Mutating a nanobody against an acylphosphatase

The target is an acylphosphatase from Anaerostipes, or possibly one domain of it. The site spans a helix, neighbouring strands and nearby loops. Every structure and outcome here is computed, not measured.

Target sequence: MKKKRVECHYYGRVQGVGFRYWAQMQGSKFKLTGWVRNEYDGSVTVQVQGTEEQIENFLYGMEHGHRFIRIDELKVSAIPIKEGESDFRVTY

Starting nanobody: EVQLVESGGGLVQAGGSLRLSCAASGSISSIRLMGWYRQAPGKQRVVVASIKSSGDAGYSNSVKGRFTISRDNAKNTVYLQMNSLKPEDTAVYYCWLITSDFEEYWGQGTQVTVSS

Predicted complex (target, then binder):
Amino acid sequence: MKKKRVECHYYGRVQGVGFRYWAQMQGSKFKLTGWVRNEYDGSVTVQVQGTEEQIENFLYGMEHGHRFIRIDELKVSAIPIKEGESDFRVTY
Amino acid sequence: EVQLVESGGGLVQAGGSLRLSCAASGSISSIRLMGWYRQAPGKQRVVVASIKSSGDAGYSNSVKGRFTISRDNAKNTVYLQMNSLKPEDTAVYYCWLITSDFEEYWGQGTQVTVSS
């Protein structure tokens, strides 16, 4: 069981459409920790931490799970693990 | 270096079928999520379908029931079977994947044109 952490930048119709709460639901469902934040430029940034399979399930769920979200582009980067993280939060 | 090569695009009459393929080559770790996006002229790029390493597949509502995504993990290849094609399916189709190291790769795209 090796944890990984990724930063995801979502572009498209992603603000004002329930994205942050959908991300929180997906994070809980797949037992991920991290956070989600609206950005000034209209994009949304997510950091998620968990196993490869948990993160894969999150990415898949974000692409297909919500009627009003339209993702036009996603950029994913591996980032260092954050020790001691225990929840998935909306942040500002 | 990793390279994605799409094939199978072209011109087809409405109601027809095409099968797209995308093979990943080069020094690549195992592949987790694979999929297809498309961009019609003057429109935003949008997800068409994606498939998890498990084989579980998801589709945009506009293609459900007409398109089928599949993958061959031994060949690092993803396929998109497109049936009952409509003029609104006309677009450049891009394959896309994420590896187990969460490296993201995109193909250069293949044109699909559906005439009425």

Numbering runs sequentially along each chain, not by an antibody scheme. Each mutant is built from and compared with the baseline, the best design so far.

1. Is a mutant with R to Y at position 32, Y to Q at 59 and D to P at 101 worth synthesizing for tighter binding? Result: No, it is predicted to bind far worse. It has no reliable pose. The mutations remove the binder's salt bridges from R32 to target E52 and E56 and from D101 to target K4, while binder Y59 only grazes the target. Their effects cannot be separated.

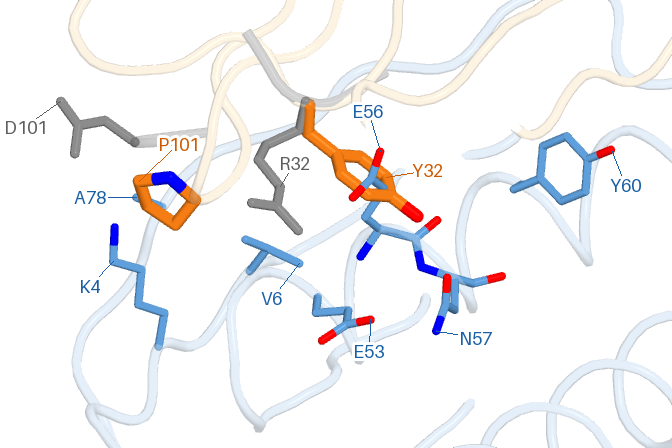
R to Y at 32 and D to P at 101, overlaid on the baseline pose near target K4 and E56, with old side chains gray, new ones orange and target residues blue. These views use one predicted model apiece and draw its polar contacts as dashes; the discussion ignores those that don't recur across predictions.

2. Does F to K at position 102 make a tighter or looser binder? Result: Far looser, by prediction. Binder F102, in CDR3, rests against target K4, V6, E52, I55 and L59. No dependable pose emerges with lysine, probably because its charge suits this largely nonpolar patch poorly.

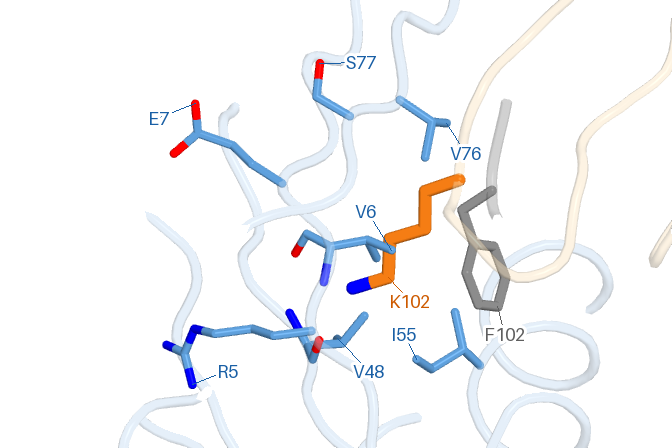
F to K at 102, overlaid on the baseline pose near target V6, I55 and V76.

3. What happens to binding with G to Y at position 58? Result: Predicted binding decreases sharply. The backbone of binder G58, in CDR2, hydrogen-bonds to target Y60. The mutant's placement is uncertain, but a large ring plausibly cannot fit so close to the target.

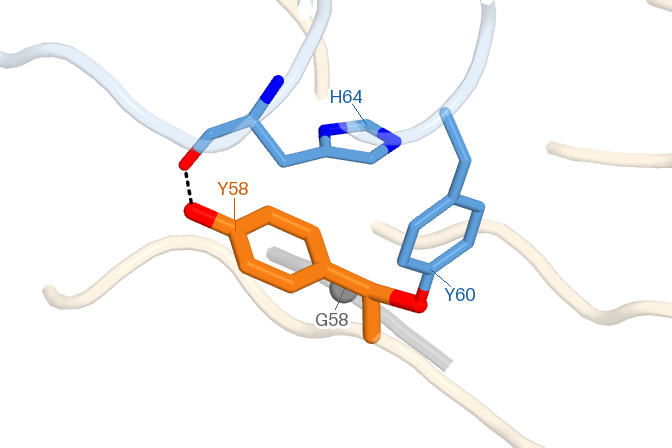
G to Y at 58, with target Y60 and H64.

4. Is a mutant with I to A at position 98, S to F at 100 and F to L at 102 a stronger binder? Result: No, it is predicted to be far weaker. Its pose is unresolved. Two CDR3 side chains shrink, I98 against target V76 and F102 against the nonpolar patch, while bulk arrives where binder S100's backbone bonds to target K4. Any of these could contribute.

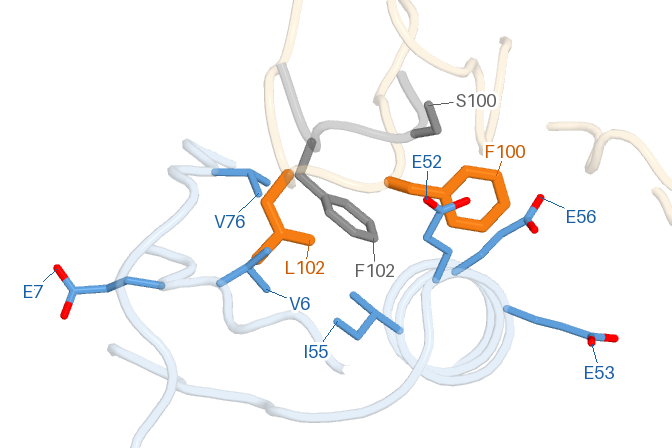
F to L at 102 and S to F at 100, overlaid on the baseline pose near target V6, E52 and I55.

5. Should S to R at position 50 boost binding? Result: No, expect a steep decline. Binder S50, in CDR2, hydrogen-bonds to target E63 and H64. Arginine could in principle pair with the glutamate, but no convincing pose appears, suggesting it is too long for this spot.

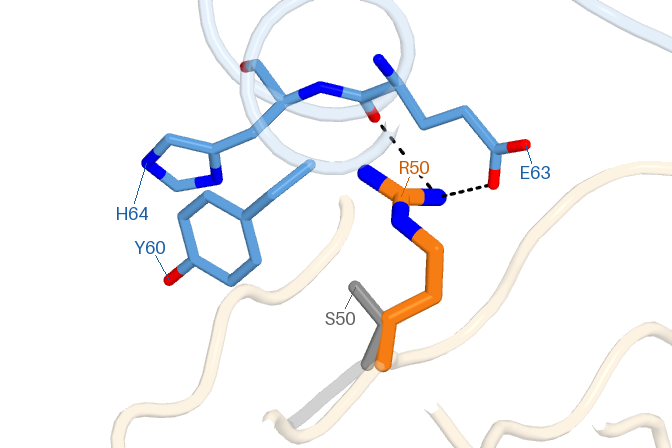
S to R at 50, with target Y60, E63 and H64.

6. What does S to G at position 100 do to affinity? Result: Nothing meaningful; predicted affinity holds steady. Glycine keeps the backbone hydrogen bond to target K4, so the serine side chain appears dispensable. Elsewhere, binder S50 loses its bond to target E63.

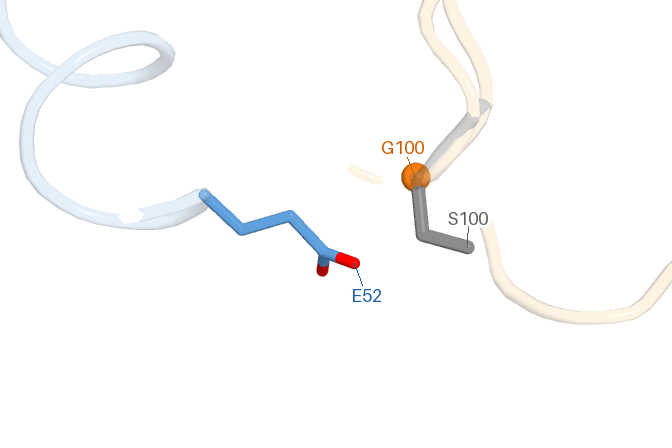
S to G at 100, with target E52.

7. Is a mutant with S to A at position 53, A to V at 57 and F to Y at 102 worth making? Result: No, it is expected to bind far worse. No trustworthy pose is found. Alanine lacks the hydroxyl that binder S53 offers target E56, valine adds bulk where the binder's backbone meets target Y60, and tyrosine brings a hydroxyl to the nonpolar patch. None is tested alone.

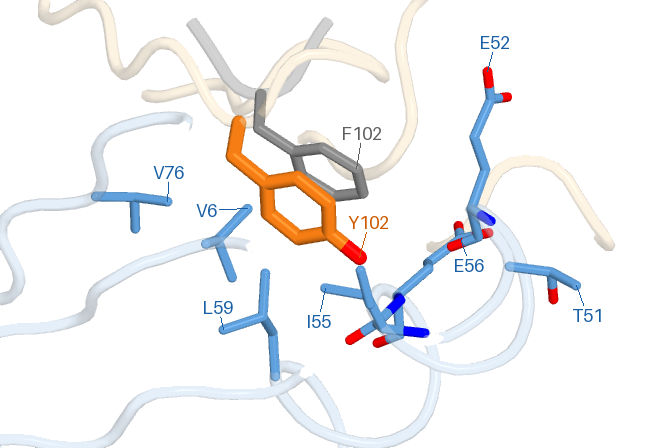
F to Y at 102, overlaid on the baseline pose near target V6, I55 and L59.

8. Do S to N at position 53, W to K at 96 and I to Q at 98 tighten or loosen binding? Result: They loosen it greatly, by prediction. Binder W96 lies against target E63 and I98 against target V76. Polar replacements may forfeit that packing, and asparagine may disturb the bonds to target E56, but without a credible pose the cause stays open.

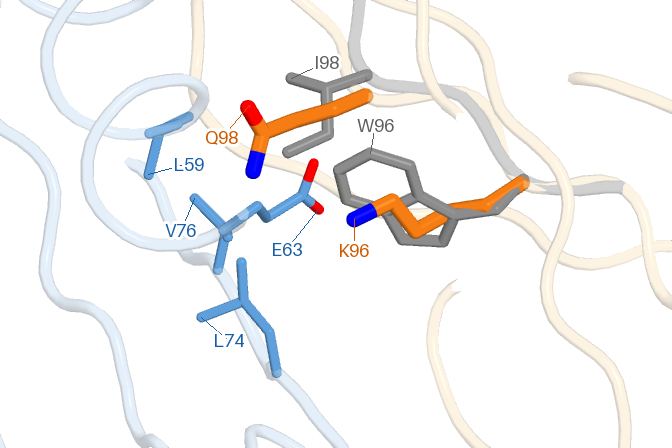
I to Q at 98 and W to K at 96, overlaid on the baseline pose near target L59, E63, L74 and V76.

9. What happens with D to E at position 56, G to A at 58 and F to L at 102? Result: Predicted binding drops steeply. The mutant cannot be placed reliably. Binder D56 merely brushes target Y60 and G58 bonds to it through the backbone, so losing the well-packed ring at 102 is a plausible, unproven cause.

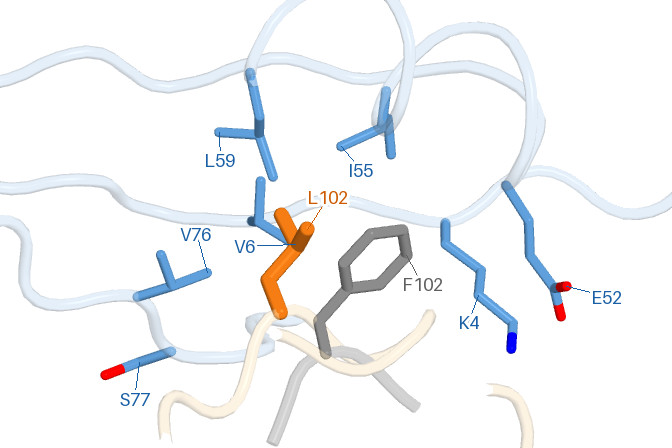
F to L at 102, overlaid on the baseline pose near target V6, I55 and L59.

10. Does E to S at position 104 give a stronger binder? Result: Yes, it is predicted to be stronger, and becomes the baseline. Like glutamate, serine in this CDR3 position hydrogen-bonds to the backbone of target V76. Its shorter, uncharged side chain may let the binder settle closer: binder R45, I98 and W106 gain packing against target D72, L59 and E73, respectively. Binder V46 loses contact with target R70, and D101 its salt bridge to target K4.

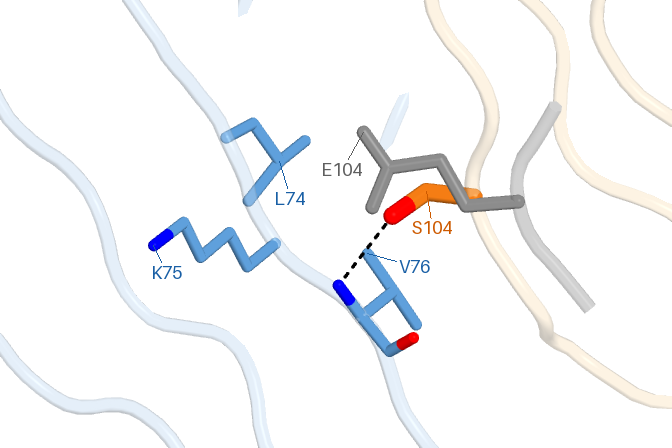
E to S at 104, with target L74, K75 and V76.

11. Should G to A at position 58 boost binding? Result: No, expect little change. Alanine keeps the backbone bond to target Y60 and, along with binder S50, gains packing against target Y60 and H64. A methyl group seems to fit where tyrosine does not, but the baseline stays.

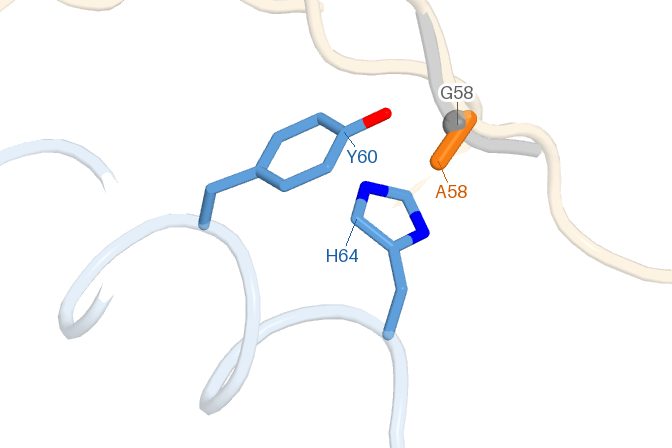
G to A at 58, with target Y60 and H64.

12. What does R to H at position 32 do to affinity? Result: Predicted affinity holds steady. In CDR1, histidine still lies against target E52 and E56 but drops both salt bridges, suggesting they are not essential. Elsewhere, binder R45 gains a salt bridge to target E73, while S100 loses its bond to target K4.

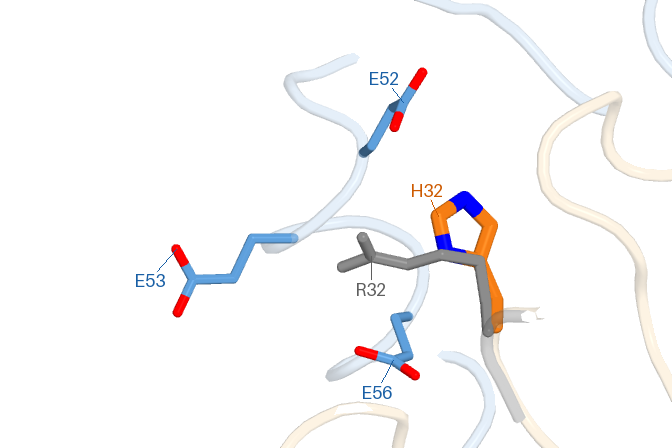
R to H at 32, with target E52, E53 and E56.

13. Is S to L at position 100 worth synthesizing? Result: No, it is predicted to bind worse. Leucine only skims target K4 and E52, the backbone bond to K4 disappears, and binder I98 loses contact with target L59. Since glycine is tolerated, bulk here probably displaces the loop.

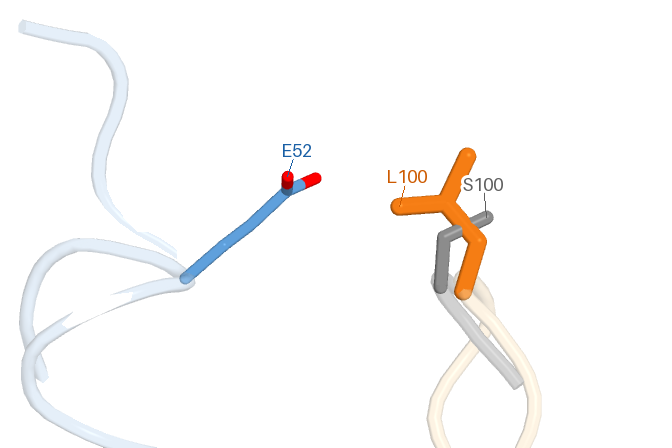
S to L at 100, with target E52.

14. Do D to E at position 56, I to V at 98 and T to S at 99 make a tighter or looser binder? Result: Tighter, by prediction, and all three enter the baseline. The longer binder E56 now packs against target Y60, V98 retains contact with target L59 and V76, and S99, like the threonine, makes no lasting contact. Binder R45 also gains a salt bridge to target E73. No single mutation can be credited.

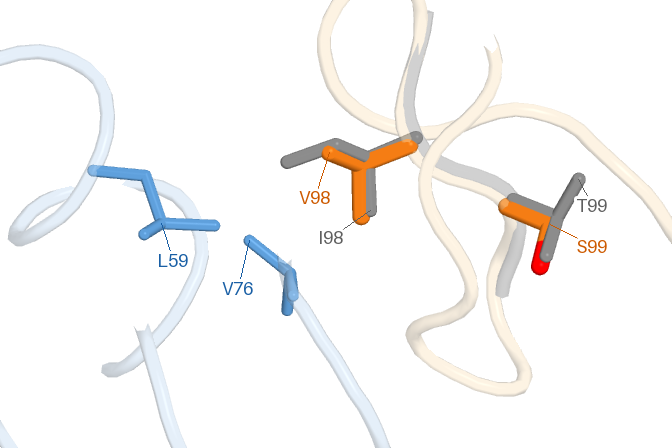
I to V at 98 and T to S at 99, with target L59 and V76.

15. What happens with L to I at position 33, S to I at 100 and S to R at 104? Result: Predicted binding decreases sharply. Binder I33 keeps target L59 and Y60 and adds E56, but I100 loses the bond to target K4. R104 trades serine's hydrogen bonds to target V76 for a salt bridge to E63 and packing on L74, and binder R45 lets go of target D72. The lost backbone bonds may matter most, though the mutations are not separated.

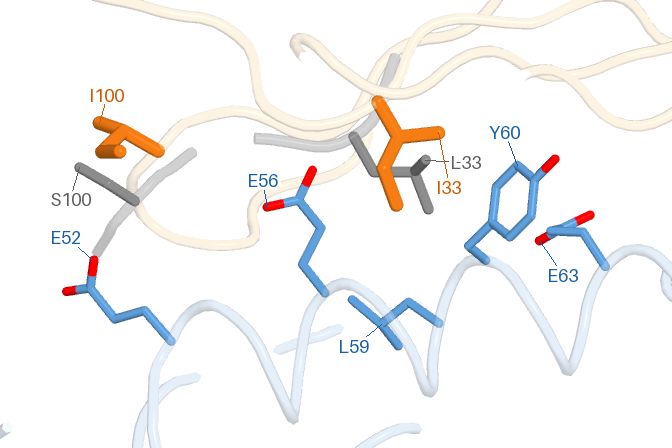
L to I at 33 and S to I at 100, with target E52, E56, L59 and Y60.

16. Does G to A at position 58 strengthen the current baseline? Result: No, it is predicted to bind about as well. Binder A58 and S50 again gain packing against target Y60 and H64, without evident benefit, so glycine stays. This tolerance, with glutamate at 56 now in the baseline, points toward leucine at 102 as the liability in mutant 9.

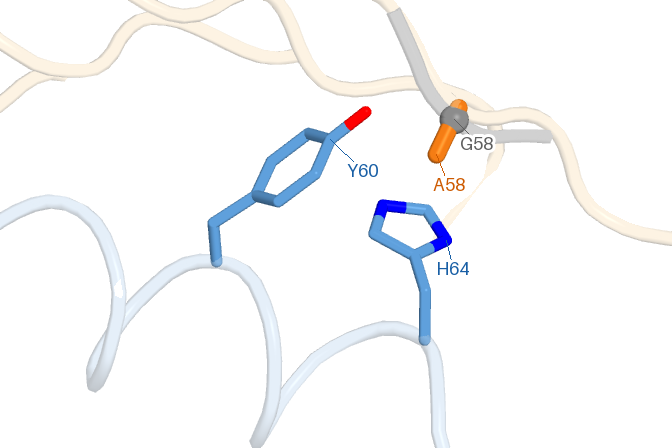
G to A at 58, with target Y60 and H64.

17. Should K to Y at position 52, G to S at 58 and F to W at 102 boost binding? Result: No, expect a large decline. Binder Y52 exchanges a hydrogen bond to target N57 for bonds to Y60 and E63, and S58 swaps target Y60 for H64. W102 reaches more of the nonpolar patch but leaves target K4. Binder R32, L33 and Y37 each lose a contact, hinting at a shifted fit, but the contacts do not single out a cause.

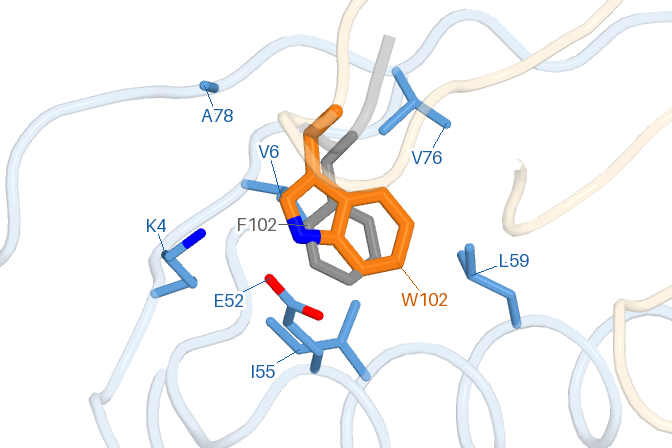
F to W at 102, with target V6, I55, L59, V76 and A78.

The best design is mutant 14, carrying D to E at 56, I to V at 98, T to S at 99 and E to S at 104. It has a confidently modelled interface and is predicted to bind far better than the start.

Final sequence: EVQLVESGGGLVQAGGSLRLSCAASGSISSIRLMGWYRQAPGKQRVVVASIKSSGEAGYSNSVKGRFTISRDNAKNTVYLQMNSLKPEDTAVYYCWLVSSDFESYWGQGTQVTVSS

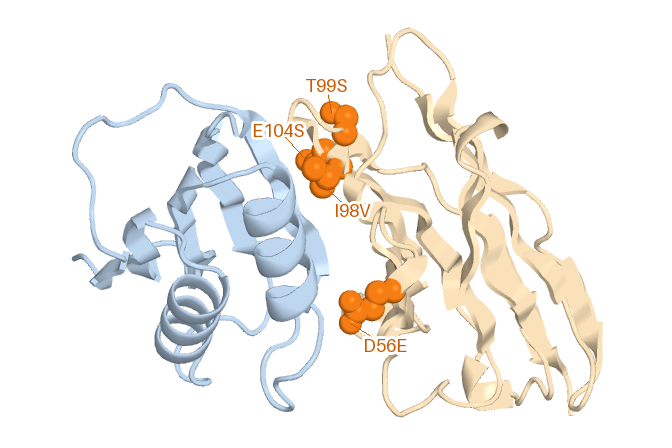
The final complex, with the target pale blue, the binder pale orange and side chains that differ from the start as orange spheres.

Against this target, the predictions favor a CDR3 that combines nonpolar packing with backbone hydrogen bonds. That means phenylalanine at binder position 102 against target V6 and I55, a branched nonpolar residue at 98 against target L59 and V76, and serine at 104 bonding to the backbone of V76. A small residue at 100 appears to help preserve the bond to target K4.

Along the helix, they favor serine at binder position 50 for target E63 and H64, and glycine or alanine at 58 beside target Y60. Binder L33, K52, S53 and E56 also meet the helix, and framework R45 and W106 hold the strand at target D72 to L74, though none is tested alone. Position 32 accepts arginine or histidine.

The predictions disfavor lysine at binder position 102 and bulk at 50, 58 or 100. Every other replacement of F102 also fares badly, though only in combination, and extra contacts alone do not ensure better predicted binding.